Biochemist: The target is a DUF305 domain-containing protein from Comamonadaceae, possibly just one domain of it: MSGAGMDMKGMDMKGMMKDNNDKMSSMQMTGNVDVDFAMMMRIHHLGAIDMAQAELKDGKAPEMRKMAQNIIAAQKKEIAQLDKFLAKNGHPVDKMSK

The starting binder is an antibody Fv: VH: QVQLQESGPGLVKPSETLSLTCTVSGFPISSASWHWVRQAPGKGLEWLGVIPFSVLAVYNTPFTSRLTISVDTSKNQFSLKLSSVTAADTAVYYCARPSGQALDHWGQGTLVTVSS VL: EIVLTQSPDFQSVTPKEKVTITCRASQSVSNYLHWYQQKPDQSPKLLIKHASTLESGIPSRFSGSGSGTDFTLTINSLEAEDAATYYCQQSKLLPDTFGQGTKLEIK

Where do they meet?

Structural biologist: On helical residues including Lys23, Met39, Arg42 and Ile43, and on loops around Gln28 and His91. Target residues go unprefixed, while H: and L: mark the antibody's heavy and light chains, each numbered sequentially. CDR-H2 covers the helical patch and, with the heavy framework, the His91 loop. CDR-H3 and CDR-L3 meet the Gln28 loop. All the structures and changes in binding here come from computation, not experiment.

Biochemist: With that as the template, how does a candidate with H:S31L, L:K92Q and L:D96N fare?

Structural biologist: It is a poorer predicted binder. H:Ser31 in CDR-H1 and L:Lys92 in CDR-L3 only graze the target, while L:Asp96 hydrogen-bonds to Gln28. Neutralizing that acceptor could matter, but the candidate has no reliable pose to check.

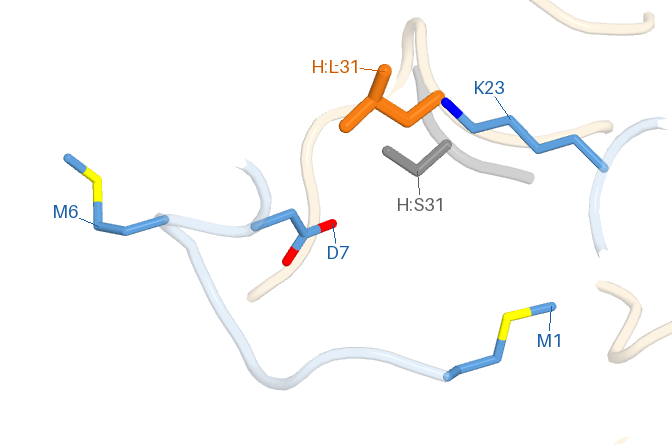
H:S31L near Met6, Asp7 and Lys23, with the old side chain gray, the new one orange and target residues blue. Each close-up shows one of several predicted models, with close polar atoms joined by dashes; the text counts only contacts that most of the models share.

Biochemist: What about H:S54K, H:G100A and L:L94W?

Structural biologist: They are predicted to impair binding. In the template, the H:Ser54 backbone bonds to Lys95, H:Gly100 brushes Ser26, and L:Leu94 in CDR-L3 lies along Gln28 to Thr30. Tryptophan may fit that stretch poorly, but the new contacts are too uncertain to assign blame.

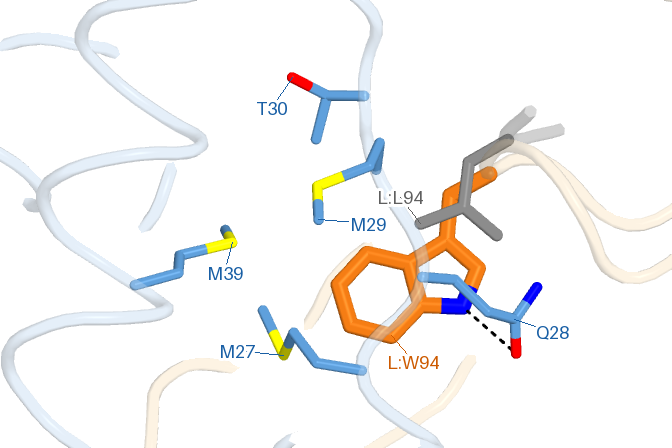
L:L94W beside Gln28, Met29 and Thr30.

Biochemist: And H:F53Q with H:Y59Q, in CDR-H2?

Structural biologist: The modelled interaction gets weaker. H:Phe53 rests against Lys23 and Ile43, and H:Tyr59 against His91. Flexible, polar glutamines probably replace those broad rings badly, though no dependable structure shows it.

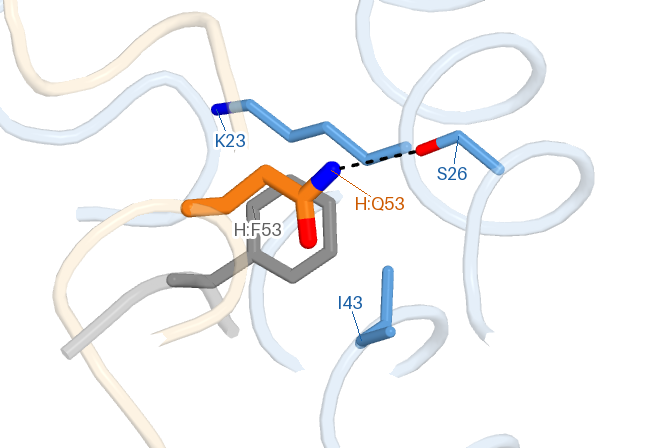
H:F53Q with Lys23, Ser26 and Ile43.

Biochemist: What do H:L56F and L:L94Q do?

Structural biologist: The pair is predicted to be damaging. It replaces leucines in both chains, with H:Leu56 originally meeting Met39, Gly90 and His91. Either added bulk or added polarity could be responsible, since the candidate cannot be placed with confidence.

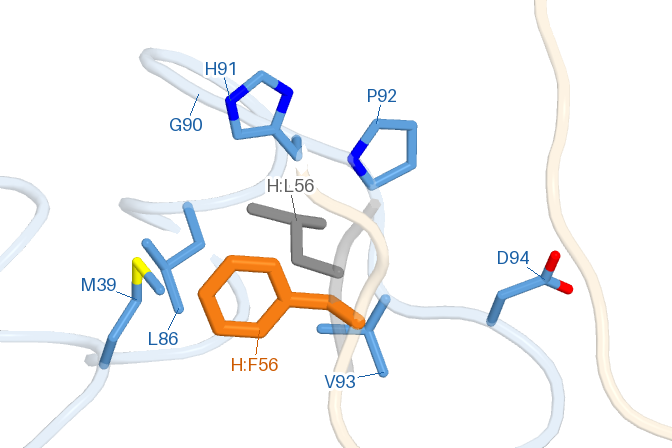
H:L56F among Met39, Leu86, Gly90 and His91.

Biochemist: How about H:P52Q in CDR-H2 and H:Q101R in CDR-H3?

Structural biologist: The modelled interface improves, and this candidate becomes the template. H:Gln52 trades proline's packing against Met27 and Met39 for a hydrogen bond to the Gln28 backbone. H:Arg101 keeps contact with Ser26 and Gln28 and adds bonds to the backbone of Ser25 and Met27. Long hydrogen-bond donors seem to suit this accessible main chain, although neither mutation can take sole credit.

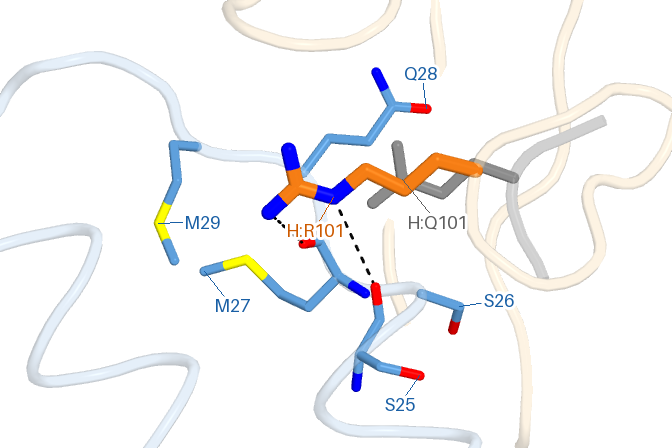
H:Q101R alongside Ser25 through Met29.

Biochemist: And L:S91Y with L:K92W, in CDR-L3?

Structural biologist: That makes a poorer predicted binder. The rings only skim Gln28 and Met29, as the old side chains do, and H:Arg101 loses its packing against Gln28. The extra aromatic surface apparently finds little to cover.

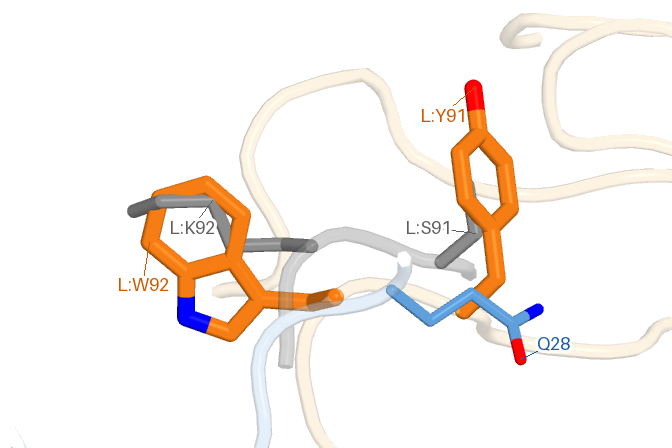
L:S91Y and L:K92W near Gln28.

Biochemist: What happens with H:P98L, in CDR-H3?

Structural biologist: The modelled interaction gets stronger, so the mutation joins the template. Proline has no consistent target contact, whereas leucine reaches Ser26 and Gln28, and H:Leu56 regains Gly90. Leucine plausibly fills empty space, though freeing the backbone from proline may also help.

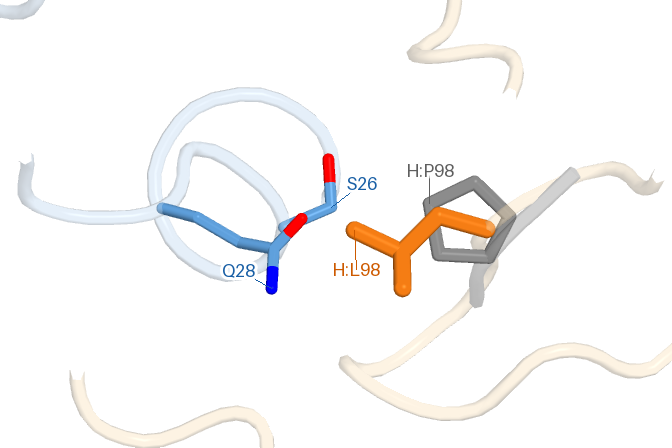
H:P98L beside Ser26 and Gln28.

Biochemist: And H:V55F, in CDR-H2?

Structural biologist: The modelled interface deteriorates sharply. Valine sits against Met39 and Arg42, pairing its backbone with Val93. Phenylalanine meets Arg42 and Leu46 and pairs with Asp94 instead. The binder shifts, and H:Leu56 loses Val35 and Gly90, suggesting that the ring is too large for the original arrangement.

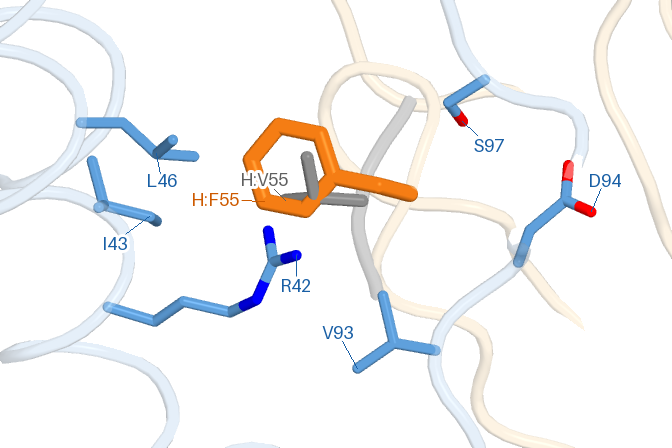
H:V55F near Arg42, Leu46 and Asp94, with the old binder laid onto the new pose.

Biochemist: What of H:A32S, H:V58I and L:D96S?

Structural biologist: Together they are predicted to be advantageous, and all enter the template. In CDR-H2, the longer H:Ile58 settles against Thr30, which valine only brushes. In CDR-H1, H:Ser32 now grazes Ser26, and neighboring H:Ser33 bonds to that residue's backbone. H:Gln52 gains Met27 and H:Phe53 gains Ser26. These additions apparently outweigh the lost hydrogen bonds from L:Asp96 and H:His35 to Gln28, but the mutations' contributions cannot be separated.

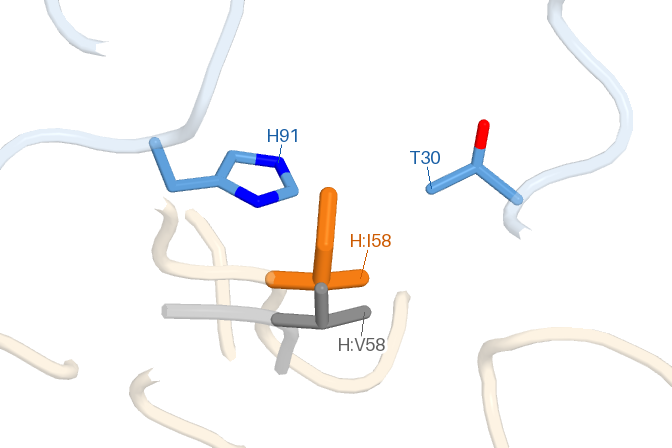
H:V58I with Thr30 and His91.

Biochemist: How do H:S31G, H:L98I and L:L94F fare?

Structural biologist: They give a much poorer predicted binder. H:Gly31 stays marginal to Lys23. H:Ile98 scarcely reaches Gln28, where leucine spans Ser26 to Gln28. L:Phe94 still lies against the loop but loses the backbone pairing with Met29. Shape may matter more than hydrophobicity at those two positions, though neither mutation is isolated.

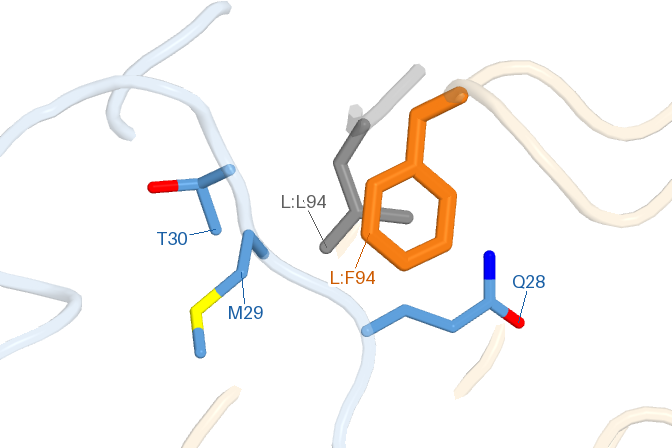
L:L94F beside Gln28, Met29 and Thr30.

Biochemist: And H:Q52R, H:A57T and H:I58V, all in CDR-H2?

Structural biologist: They are predicted to impair binding severely. In the template, H:Gln52 bonds to the Gln28 backbone, H:Ala57 pairs backbones with His91, and H:Ile58 touches Thr30. Enlarging the first two might crowd the interface, but without a trustworthy pose that is conjecture.

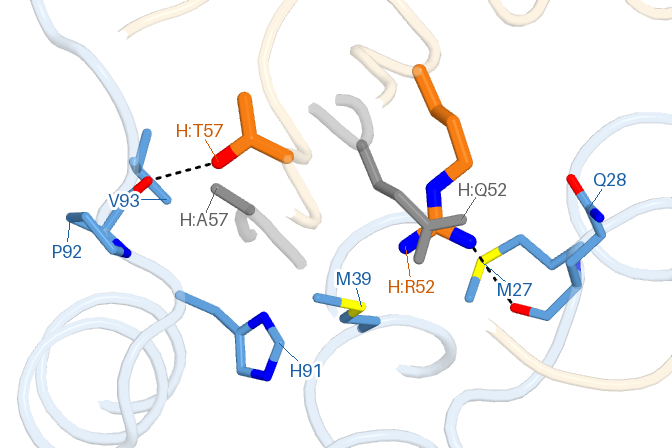
H:A57T and H:Q52R near Met27, Gln28 and His91.

Biochemist: What does L:L93P do in CDR-L3?

Structural biologist: The modelled interaction gets much weaker. Leucine's hydrophobic contact with Met29 disappears, and proline offers no stable replacement. Heavy-chain contacts with Ser26 and Met27 go too, so this leucine may help seat the whole target segment.

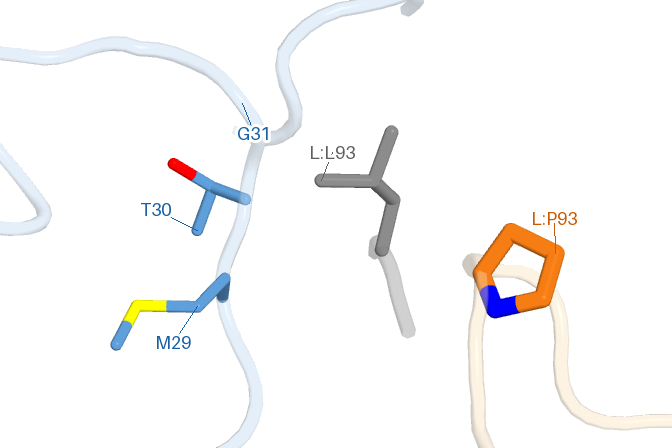
L:L93P with Met29, Thr30 and Gly31.

Biochemist: How about H:V55R with H:G100I?

Structural biologist: That is predicted to be highly damaging. H:Arg55 leaves Arg42 for a salt bridge with Asp94, while H:Ile100 in CDR-H3 loses glycine's backbone bond to Ser25. The binder moves, shedding hydrogen bonds to Ser26 and Gln28. A new charge pair seemingly cannot offset that disruption.

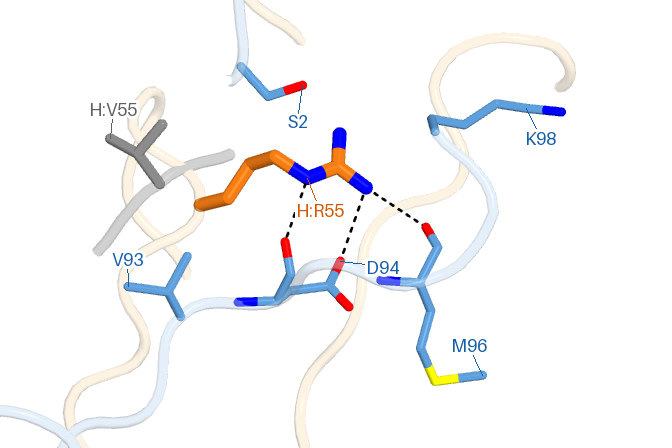
H:V55R near Val93, Asp94 and Met96, with the old binder superimposed on the new pose.

Biochemist: And H:R101K?

Structural biologist: The modelled interface deteriorates greatly. Arginine lies against Ser25 and pairs backbones with it, but lysine holds no persistent contact, and the pose changes. Positive charge alone appears insufficient, perhaps because lysine lacks arginine's flat hydrogen-bonding group.

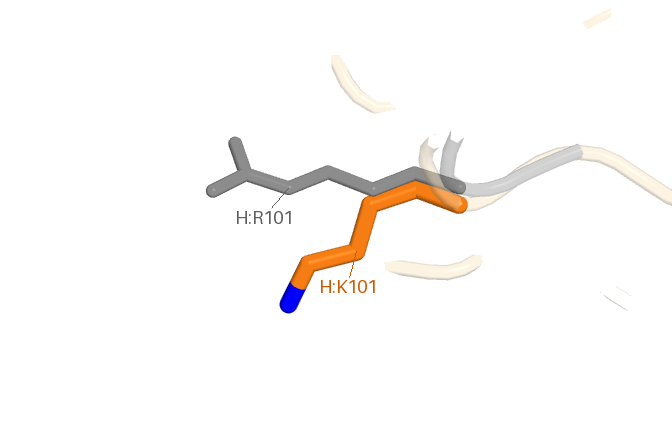
H:R101K, with the old binder laid onto the new pose and no target residue close enough to draw.

Biochemist: What about H:V55T with H:A57V?

Structural biologist: The candidate is a poorer predicted binder. Locally, H:Thr55 adds Met39 and H:Val57 adds Val93. However, H:Tyr59 loses its packing against Pro92, and in the framework H:Ile69 loses a backbone bond to Asp94 and H:Ser70 parts from Met96. The local gains may come at the expense of alignment along this loop.

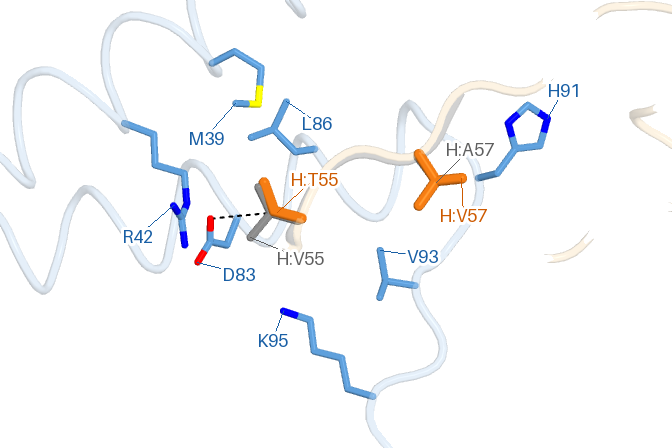
H:V55T and H:A57V among Met39, Arg42, His91 and Val93.

Biochemist: How does H:F53Y fare?

Structural biologist: It is predicted to impair binding. Tyrosine retains Lys23, Met39 and Ile43 and adds a bond to the Lys23 backbone, but gives up Ser26. H:Ser33 loses its bond to Ser26 as well. Accommodating the hydroxyl seems to cost more than it returns.

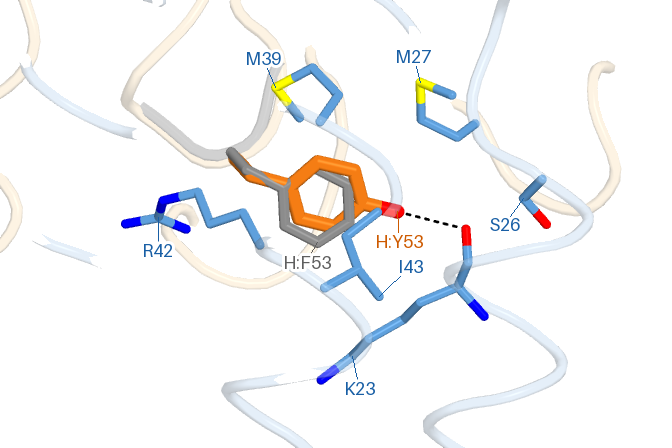
H:F53Y among Lys23, Ser26, Met39 and Ile43.

Biochemist: And H:R101Q with L:L93I?

Structural biologist: The modelled interaction gets weaker. Glutamine keeps the Ser25 backbone pairing and adds side-chain bonds to the main chain of Ser25 and Met27, so its contacts offer little explanation. L:Ile93 moves from Met29 to Thr30 and Gly31, and some heavy-chain contacts with His91 and Pro92 vanish. Losing Met29 may matter, as with proline there.

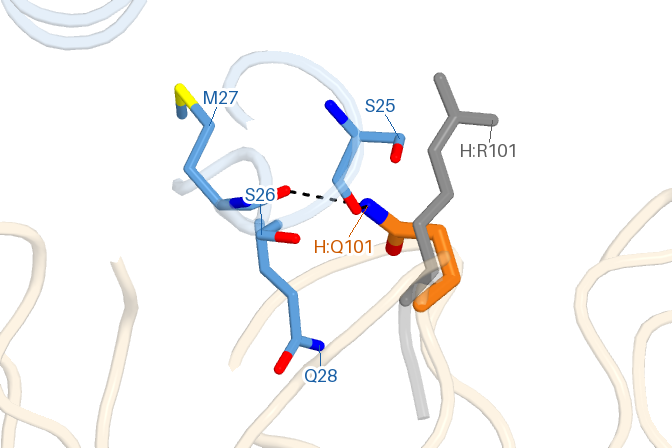
H:R101Q alongside Ser25 through Gln28.

Biochemist: What happens with H:F53L?

Structural biologist: The modelled interface deteriorates. Leucine keeps Met39 and Ile43 but misses Lys23 and Ser26, and H:Leu56 loses Leu86. Taken with the glutamine and tyrosine candidates, this suggests a preference for a broad, wholly nonpolar ring.

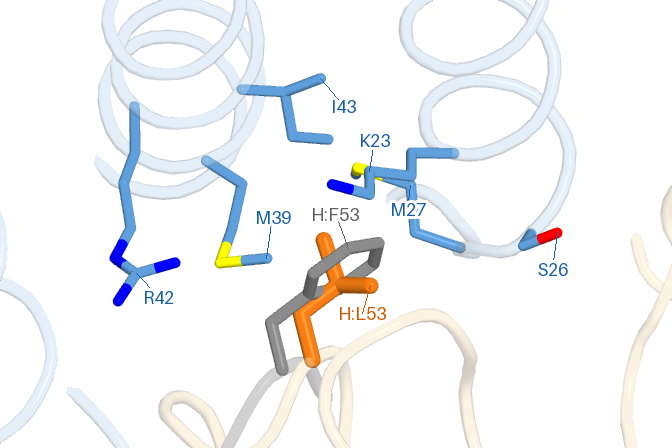
H:F53L with Lys23, Ser26, Met39 and Ile43.

Biochemist: Which candidate is best overall?

Structural biologist: The template carrying H:A32S, H:P52Q, H:V58I, H:P98L, H:Q101R and L:D96S. It is a far better predicted binder than the start, with moderate confidence in its modelled interface.

Its sequence is: VH: QVQLQESGPGLVKPSETLSLTCTVSGFPISSSSWHWVRQAPGKGLEWLGVIQFSVLAIYNTPFTSRLTISVDTSKNQFSLKLSSVTAADTAVYYCARLSGRALDHWGQGTLVTVSS VL: EIVLTQSPDFQSVTPKEKVTITCRASQSVSNYLHWYQQKPDQSPKLLIKHASTLESGIPSRFSGSGSGTDFTLTINSLEAEDAATYYCQQSKLLPSTFGQGTKLEIK

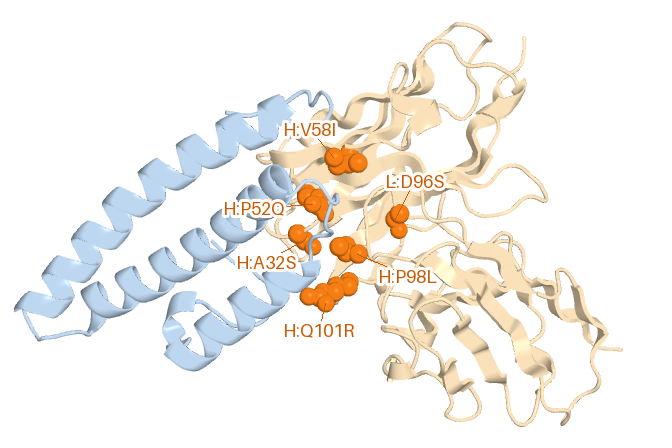
The whole final complex, with the target pale blue, the binder pale orange and side chains that differ from the start as orange spheres.

Biochemist: So what does this target want from a binder?

Structural biologist: On the helices, the predictions favor closely fitted nonpolar side chains: the ring of H:Phe53 across Lys23, Ser26, Met39 and Ile43, compact H:Val55 at Arg42, and H:Leu56 against Val35, Met39 and Leu86.

From Ser25 to Thr30, they favor hydrogen bonds to the target's backbone, made by the polar side chains of H:Ser33 and H:Gln52 and the main chain of H:Gly100, H:Arg101 and L:Leu94. Aliphatic packing from H:Ile58, H:Leu98, L:Leu93 and L:Leu94 surrounds those bonds. From His91 to Met96, they favor backbone pairing through small H:Ala57 and framework H:Ile69 and H:Val71, with the H:Tyr59 ring alongside.

Single mutations argue against phenylalanine at H:55, tyrosine or leucine at H:53, lysine at H:101 and proline at L:93. Grouped mutations caution, less firmly, against replacing L:Leu94 or enlarging H:Ala57 and H:Gly100. Above all, the predictions favor keeping the helices and both loops engaged together over gaining a local bond that unsettles them.